Reshaping a minibinder against a Desulfovibrionaceae phosphoesterase

The starting design is an 87-residue helical minibinder that lays its first two helices against a phosphoesterase from Desulfovibrionaceae. Every structure and outcome here comes from computational prediction, with no experiment to confirm it.

Target sequence: MKIAVISDTHLREPDKRLTEVFNKYLANADLLLHCGDLTTFSMWQFFCQHPNFHAALGNCDEWTLSDYLQPLESVNFHGLRIGIAHGWGSRSQVSLNVAQSFGPDFDLVCYGHTHIQDWSIVSGVQMLNPGSLTSPRDERPPCVAIVEVDEEQNMECSFVPVD

Starting binder: SMKEKLRKELEKAAMKIIWILTESQSLEADKVFNNFLKIIKKADEESLRKEIKEAEKILINYAETKDEEKQKEMLRKVVEKYKKYLQ

The binder's Met15, Ile18, Trp19, Phe33 and Leu37 gather around Trp88, in a target loop. Around them, binder Lys12 and Lys16 hydrogen-bond to target Ser66, while binder Asp30, Asn34 and Lys41 make polar links to target Ser90, Asn97 and Ser101. All substitutions are in the binder, and each candidate is built on the current lead and compared with it.

1. With lysine 16 to isoleucine, predicted binding comes out about equal to the starting design's. This first-helix position gives up its hydrogen bond to target Ser66 and rests against target Trp63 instead. A polar contact seems to be traded evenly for a hydrophobic one, and the lead is unchanged.

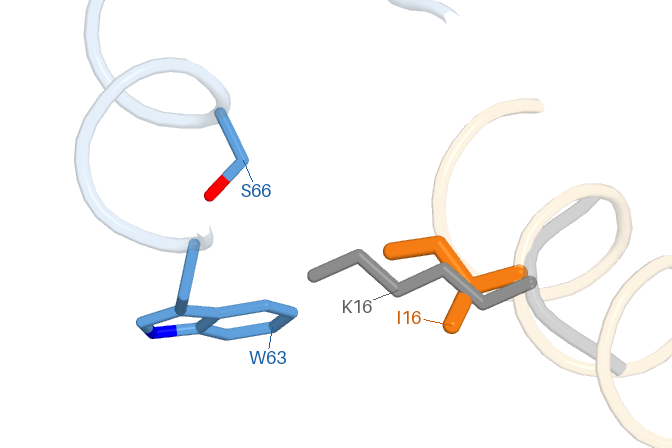
Lysine 16 to isoleucine near target Trp63 and Ser66, with the old side chain in gray, the new one in orange and target residues in blue. The close-ups each come from a single predicted structure, whose polar contacts are dashed; the text goes by what most predictions agree on, which may be fewer bonds.

2. If the binder undergoes glutamine 25 to glutamate, its complex is predicted to form more readily. The glutamine, in the loop after the first helix, has no lasting contact with the target. Glutamate lies against target Ser90, hydrogen-bonds to the backbone of Arg91 and forms a salt bridge with its side chain. Adding negative charge beside that arginine likely explains the gain, and this becomes the current lead.

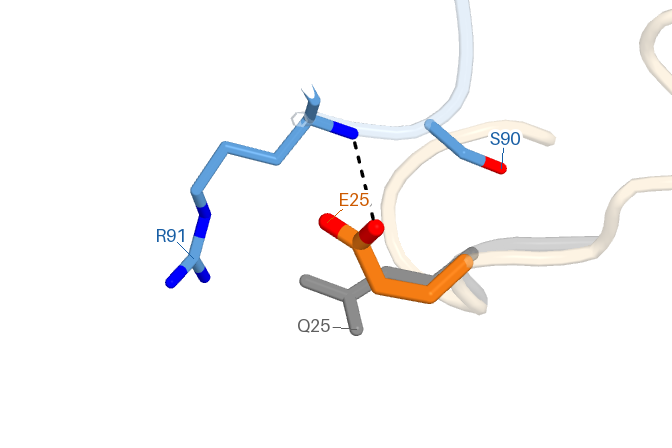
Glutamine 25 to glutamate beside target Ser90 and Arg91.

3. Introducing leucine 37 to tyrosine is expected to lower binding. Leucine leans on target Trp88 from the second helix, whereas tyrosine finds no stable partner. Binder Met15, Trp19 and Glu25 also lose contact with target Leu72, Leu57 and Ser90, respectively. The larger ring may fit poorly and shift the binder, so leucine stays.

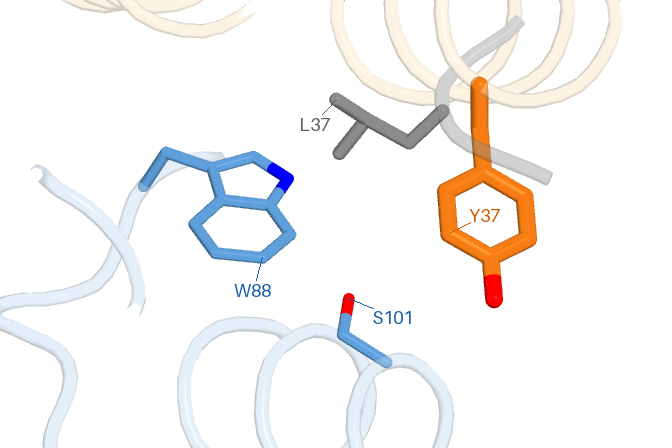
Leucine 37 to tyrosine near target Trp88 and Ser101.

4. For threonine 22 to serine, the predicted binding outlook is positive. Both residues sit against target Gly89 from the first helix, but serine adds a hydrogen bond to its backbone. Shedding the methyl group may let the hydroxyl turn toward the exposed main chain. Serine joins Glu25 in the current lead.

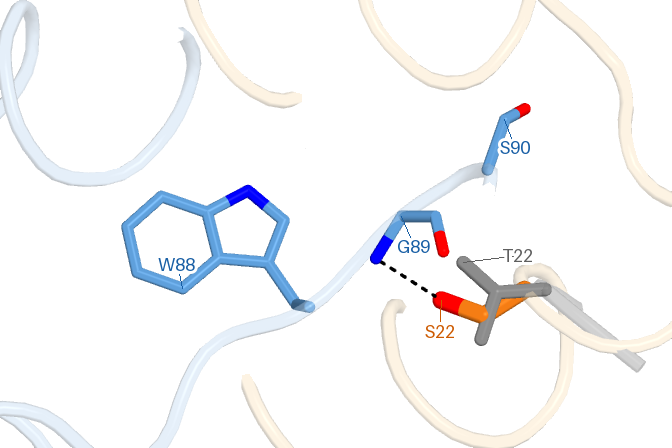
Threonine 22 to serine beside target Trp88, Gly89 and Ser90.

5. With leucine 10 to alanine, modelled binding comes out far weaker than the lead's. Neither residue engages the target from this first-helix position. Elsewhere, binder Glu25 loses its bond to the backbone of target Arg91, though new contacts appear, including a salt bridge from binder Lys8 to target Glu73. Leucine may support the binder's own fold, and it is retained.

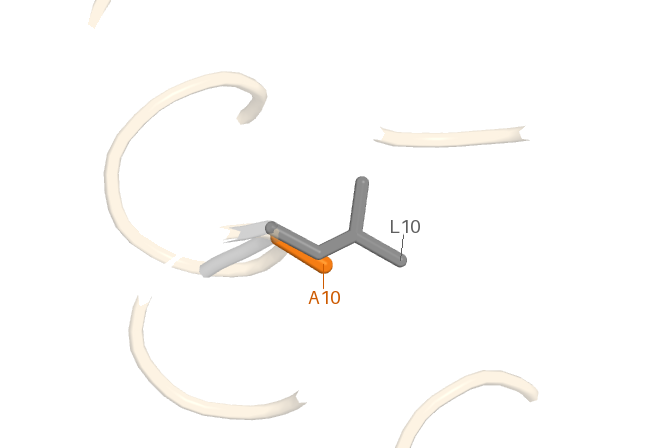
Leucine 10 to alanine, with no target residue near enough to draw.

6. If the binder undergoes glutamate 68 to tyrosine, the modelled complex forms much less readily. This fourth-helix position has no regular target partner before or after, and the only loss is a contact between binder Asn34 and target Asn97. That hardly explains so large a drop. Glutamate stays.

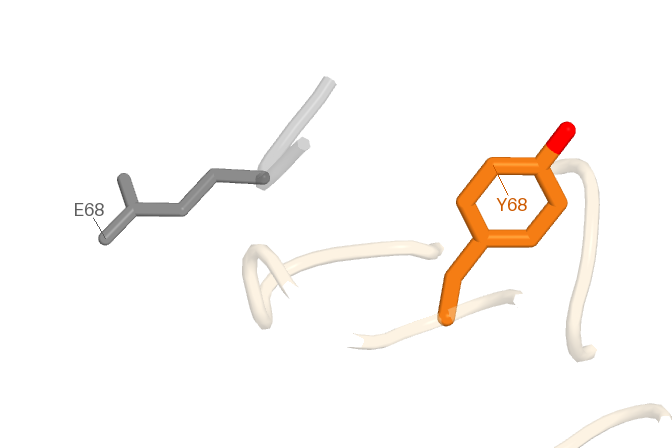
Glutamate 68 to tyrosine, with the old binder overlaid on the new pose and no target residue near enough to draw.

7. Introducing glutamate 11 to lysine, lysine 16 to isoleucine, leucine 27 to methionine and lysine 38 to arginine is predicted to lower binding sharply. The binder can no longer be placed reliably. In the lead, Glu11 and Leu27 meet target Leu72 and Gln93, while Lys16 and Lys38 only graze target Ser66 and Gln100. Isoleucine 16 was tolerated alone earlier, which casts suspicion on the others or the combination. None is kept.

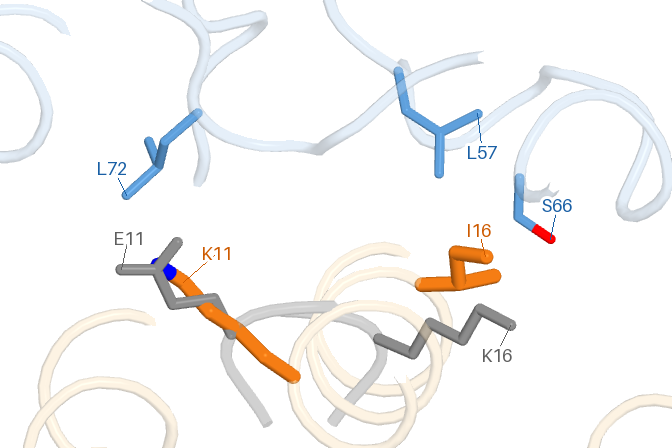
Lysine 16 to isoleucine and glutamate 11 to lysine, with target Leu57, Ser66 and Leu72.

8. For glutamate 11 to leucine, glutamate 25 to glutamine, isoleucine 60 to lysine and glutamate 68 to tyrosine, the computed binding outlook is strongly negative. Leu11 reaches target Pro71 as well as Leu72, but binder Met15 loses Leu72. Gln25 forfeits the links to target Ser90 and Arg91, and positions 60 and 68 remain off the interface. Undoing the salt bridge and repeating the costly Tyr68 probably both contribute. The lead stands.

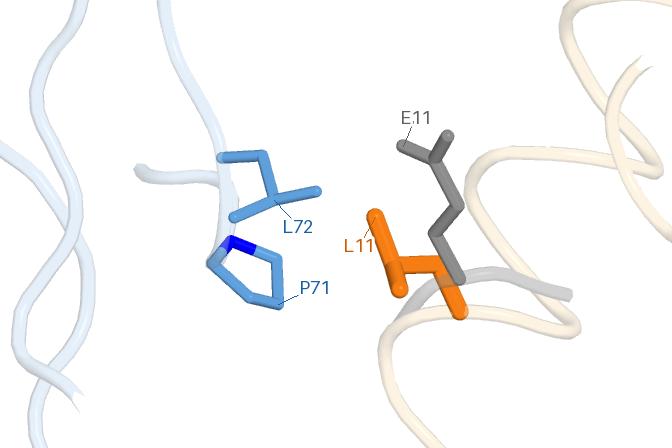
Glutamate 11 to leucine beside target Pro71 and Leu72.

9. With lysine 12 to isoleucine, methionine 15 to tryptophan, glutamate 25 to serine and serine 26 to arginine, predicted binding comes out far weaker. No dependable arrangement emerges. Isoleucine cannot make Lys12's hydrogen bond to the target's Ser66 backbone, and serine lacks Glu25's charge. Tryptophan may crowd Met15's place among target Pro71, Leu72 and Trp88, while Arg26 puts positive charge near target Arg91. These possible causes cannot be separated, and all four are dropped.

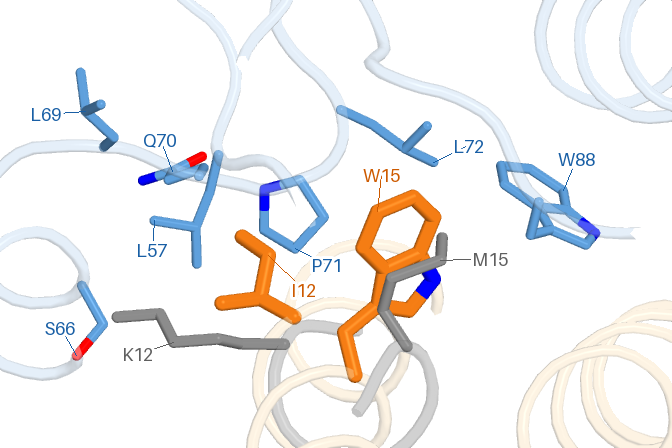
Methionine 15 to tryptophan and lysine 12 to isoleucine, with target residues including Ser66, Pro71, Leu72 and Trp88.

10. If the binder undergoes tryptophan 19 to serine, its complex is expected to form far less readily. In the lead, this first-helix tryptophan spans target Gly58, Asn59 and Trp88 and hydrogen-bonds to the backbone of Gly87. With serine, the binding position becomes uncertain. The broad ring appears to be an anchor that a small hydroxyl cannot replace, so it stays.

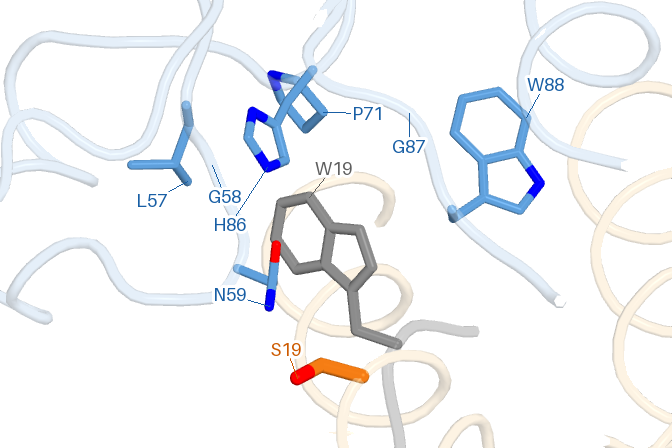
Tryptophan 19 to serine among target residues including Gly58, Asn59, Gly87 and Trp88.

11. Introducing lysine 8 to proline greatly lowers predicted binding. Lysine lies against target Gln70, whereas the proline variant has no trustworthy placement. Proline lacks the backbone NH that a helix relies on, so distortion of the first helix may matter more than the lost contact. Lysine is retained.

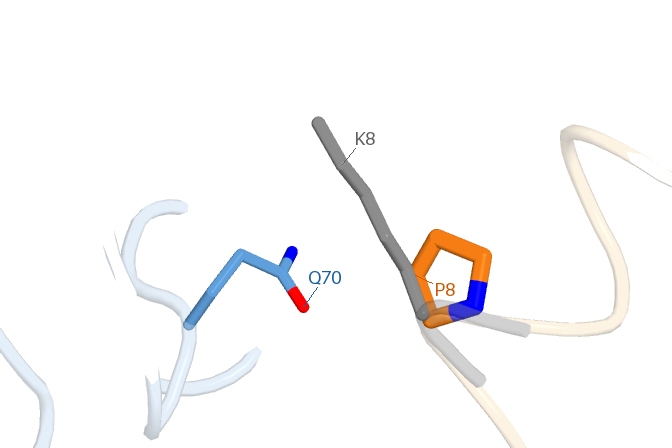
Lysine 8 to proline beside target Gln70.

12. For isoleucine 18 to glycine, glutamate 51 to methionine, isoleucine 60 to glutamate and tyrosine 82 to histidine, the predicted binding outlook is positive. Gly18 gives up contact with target Trp88, and the other three, in the third and fourth helices, engage the target neither before nor after. Binder Lys12 now reaches target Trp63, Ser26 forms a backbone hydrogen bond to target Ser90, and Asp30 settles against that serine too, though Asn34 loses some contact with target Asn97. The binder may seat slightly differently, but no single substitution can take the credit. All four enter the current lead.

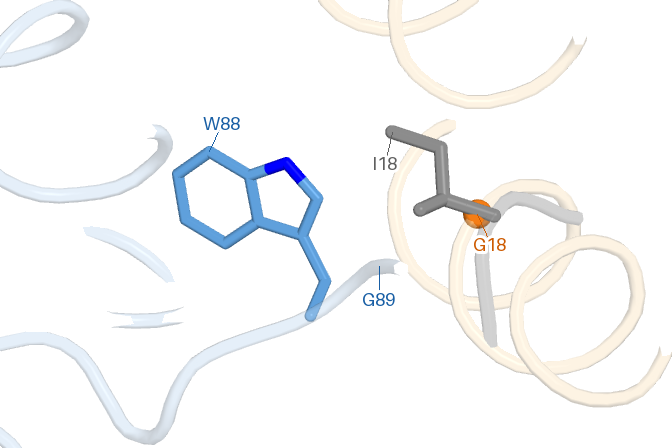
Isoleucine 18 to glycine near target Trp88 and Gly89.

13. With lysine 41 to serine, computed binding comes out weaker than the lead's. Lysine reaches from the second helix to hydrogen-bond with the backbone of target Ser101, and serine seems too short to follow. Binder Glu11 also loses target Leu72, while Asn34 regains its fuller contact with target Asn97. Lysine stays.

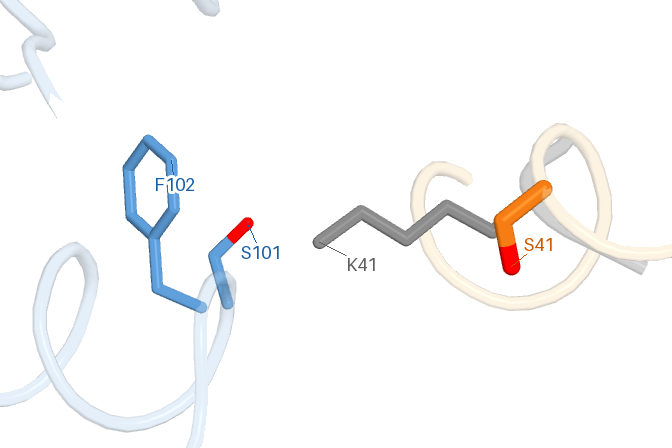
Lysine 41 to serine near target Ser101 and Phe102.

14. If the binder undergoes serine 26 to threonine, leucine 27 to valine, leucine 37 to isoleucine and lysine 41 to arginine, its complex is predicted to form much less readily. Arg41 preserves the bond to target Ser101, but Thr26 and Val27 lose target Ser90 and Gln93, and Ile37 leaves target Trp88 to merely brush Ser101. Those three side chains all branch next to the backbone, which may suit these sites poorly, though none is tested alone. The set is discarded.

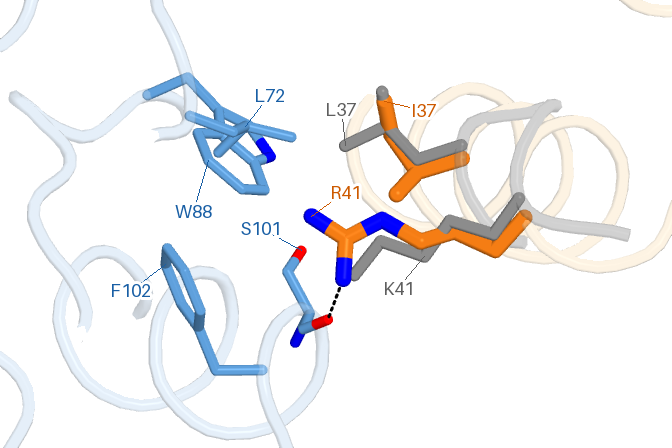
Lysine 41 to arginine and leucine 37 to isoleucine, with target Leu72, Trp88, Ser101 and Phe102.

15. Introducing glutamate 11 to serine, lysine 16 to isoleucine, tryptophan 19 to asparagine and asparagine 34 to glutamate is expected to lower binding steeply. The model cannot settle on a placement. Losing the Trp19 ring is a likely cause, given the serine result there. Glu34 also cannot donate hydrogen bonds as Asn34 can beside target Trp88 and Asn97, which may add to the cost. The lead is unchanged.

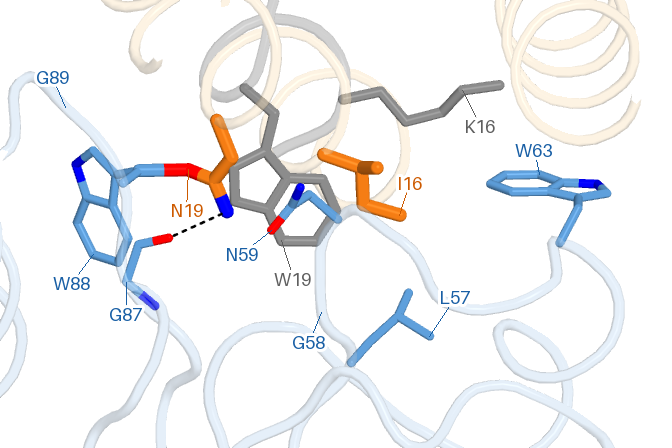
Tryptophan 19 to asparagine and lysine 16 to isoleucine, with target residues including Asn59, Trp63, Gly87 and Trp88.

The best design overall is candidate 12, which carries Gly18, Ser22, Glu25, Met51, Glu60 and His82. Its interface is modelled with confidence, and its predicted binding is far better than the starting design's.

Final binder: SMKEKLRKELEKAAMKIGWILSESESLEADKVFNNFLKIIKKADEESLRKMIKEAEKILENYAETKDEEKQKEMLRKVVEKHKKYLQ

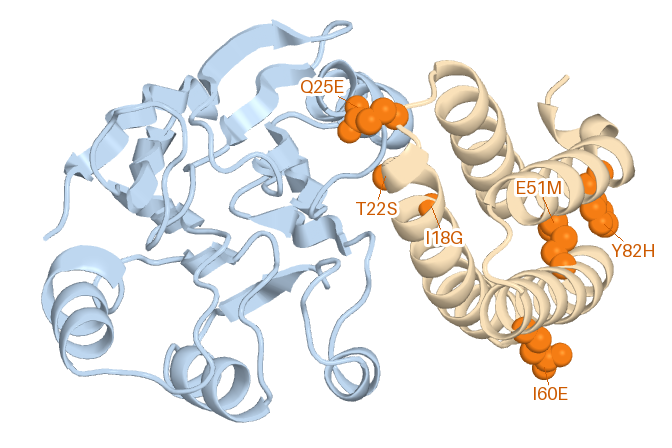
The final complex, with the target in pale blue, the binder in pale orange and side chains that differ from the start as orange spheres.

The predictions favor a hydrophobic cluster around target Trp88, with tryptophan at binder position 19, leucine at 37, and Met15 and Phe33 alongside, though those two are never varied alone. At the rim, they favor a negative charge at 25 for target Arg91, a small hydroxyl at 22 for the Gly89 backbone, and a long hydrogen-bond donor at 41 for Ser101. Binder Lys12, Ser26, Asp30 and Asn34 supply further hydrogen bonds, while position 16 accepts lysine or isoleucine. The predictions argue against shrinking Trp19, putting tyrosine at 37 or placing proline in the first helix. They also favor keeping binder Leu10 and Glu68, where the substitutions tried are costly even without direct target contact.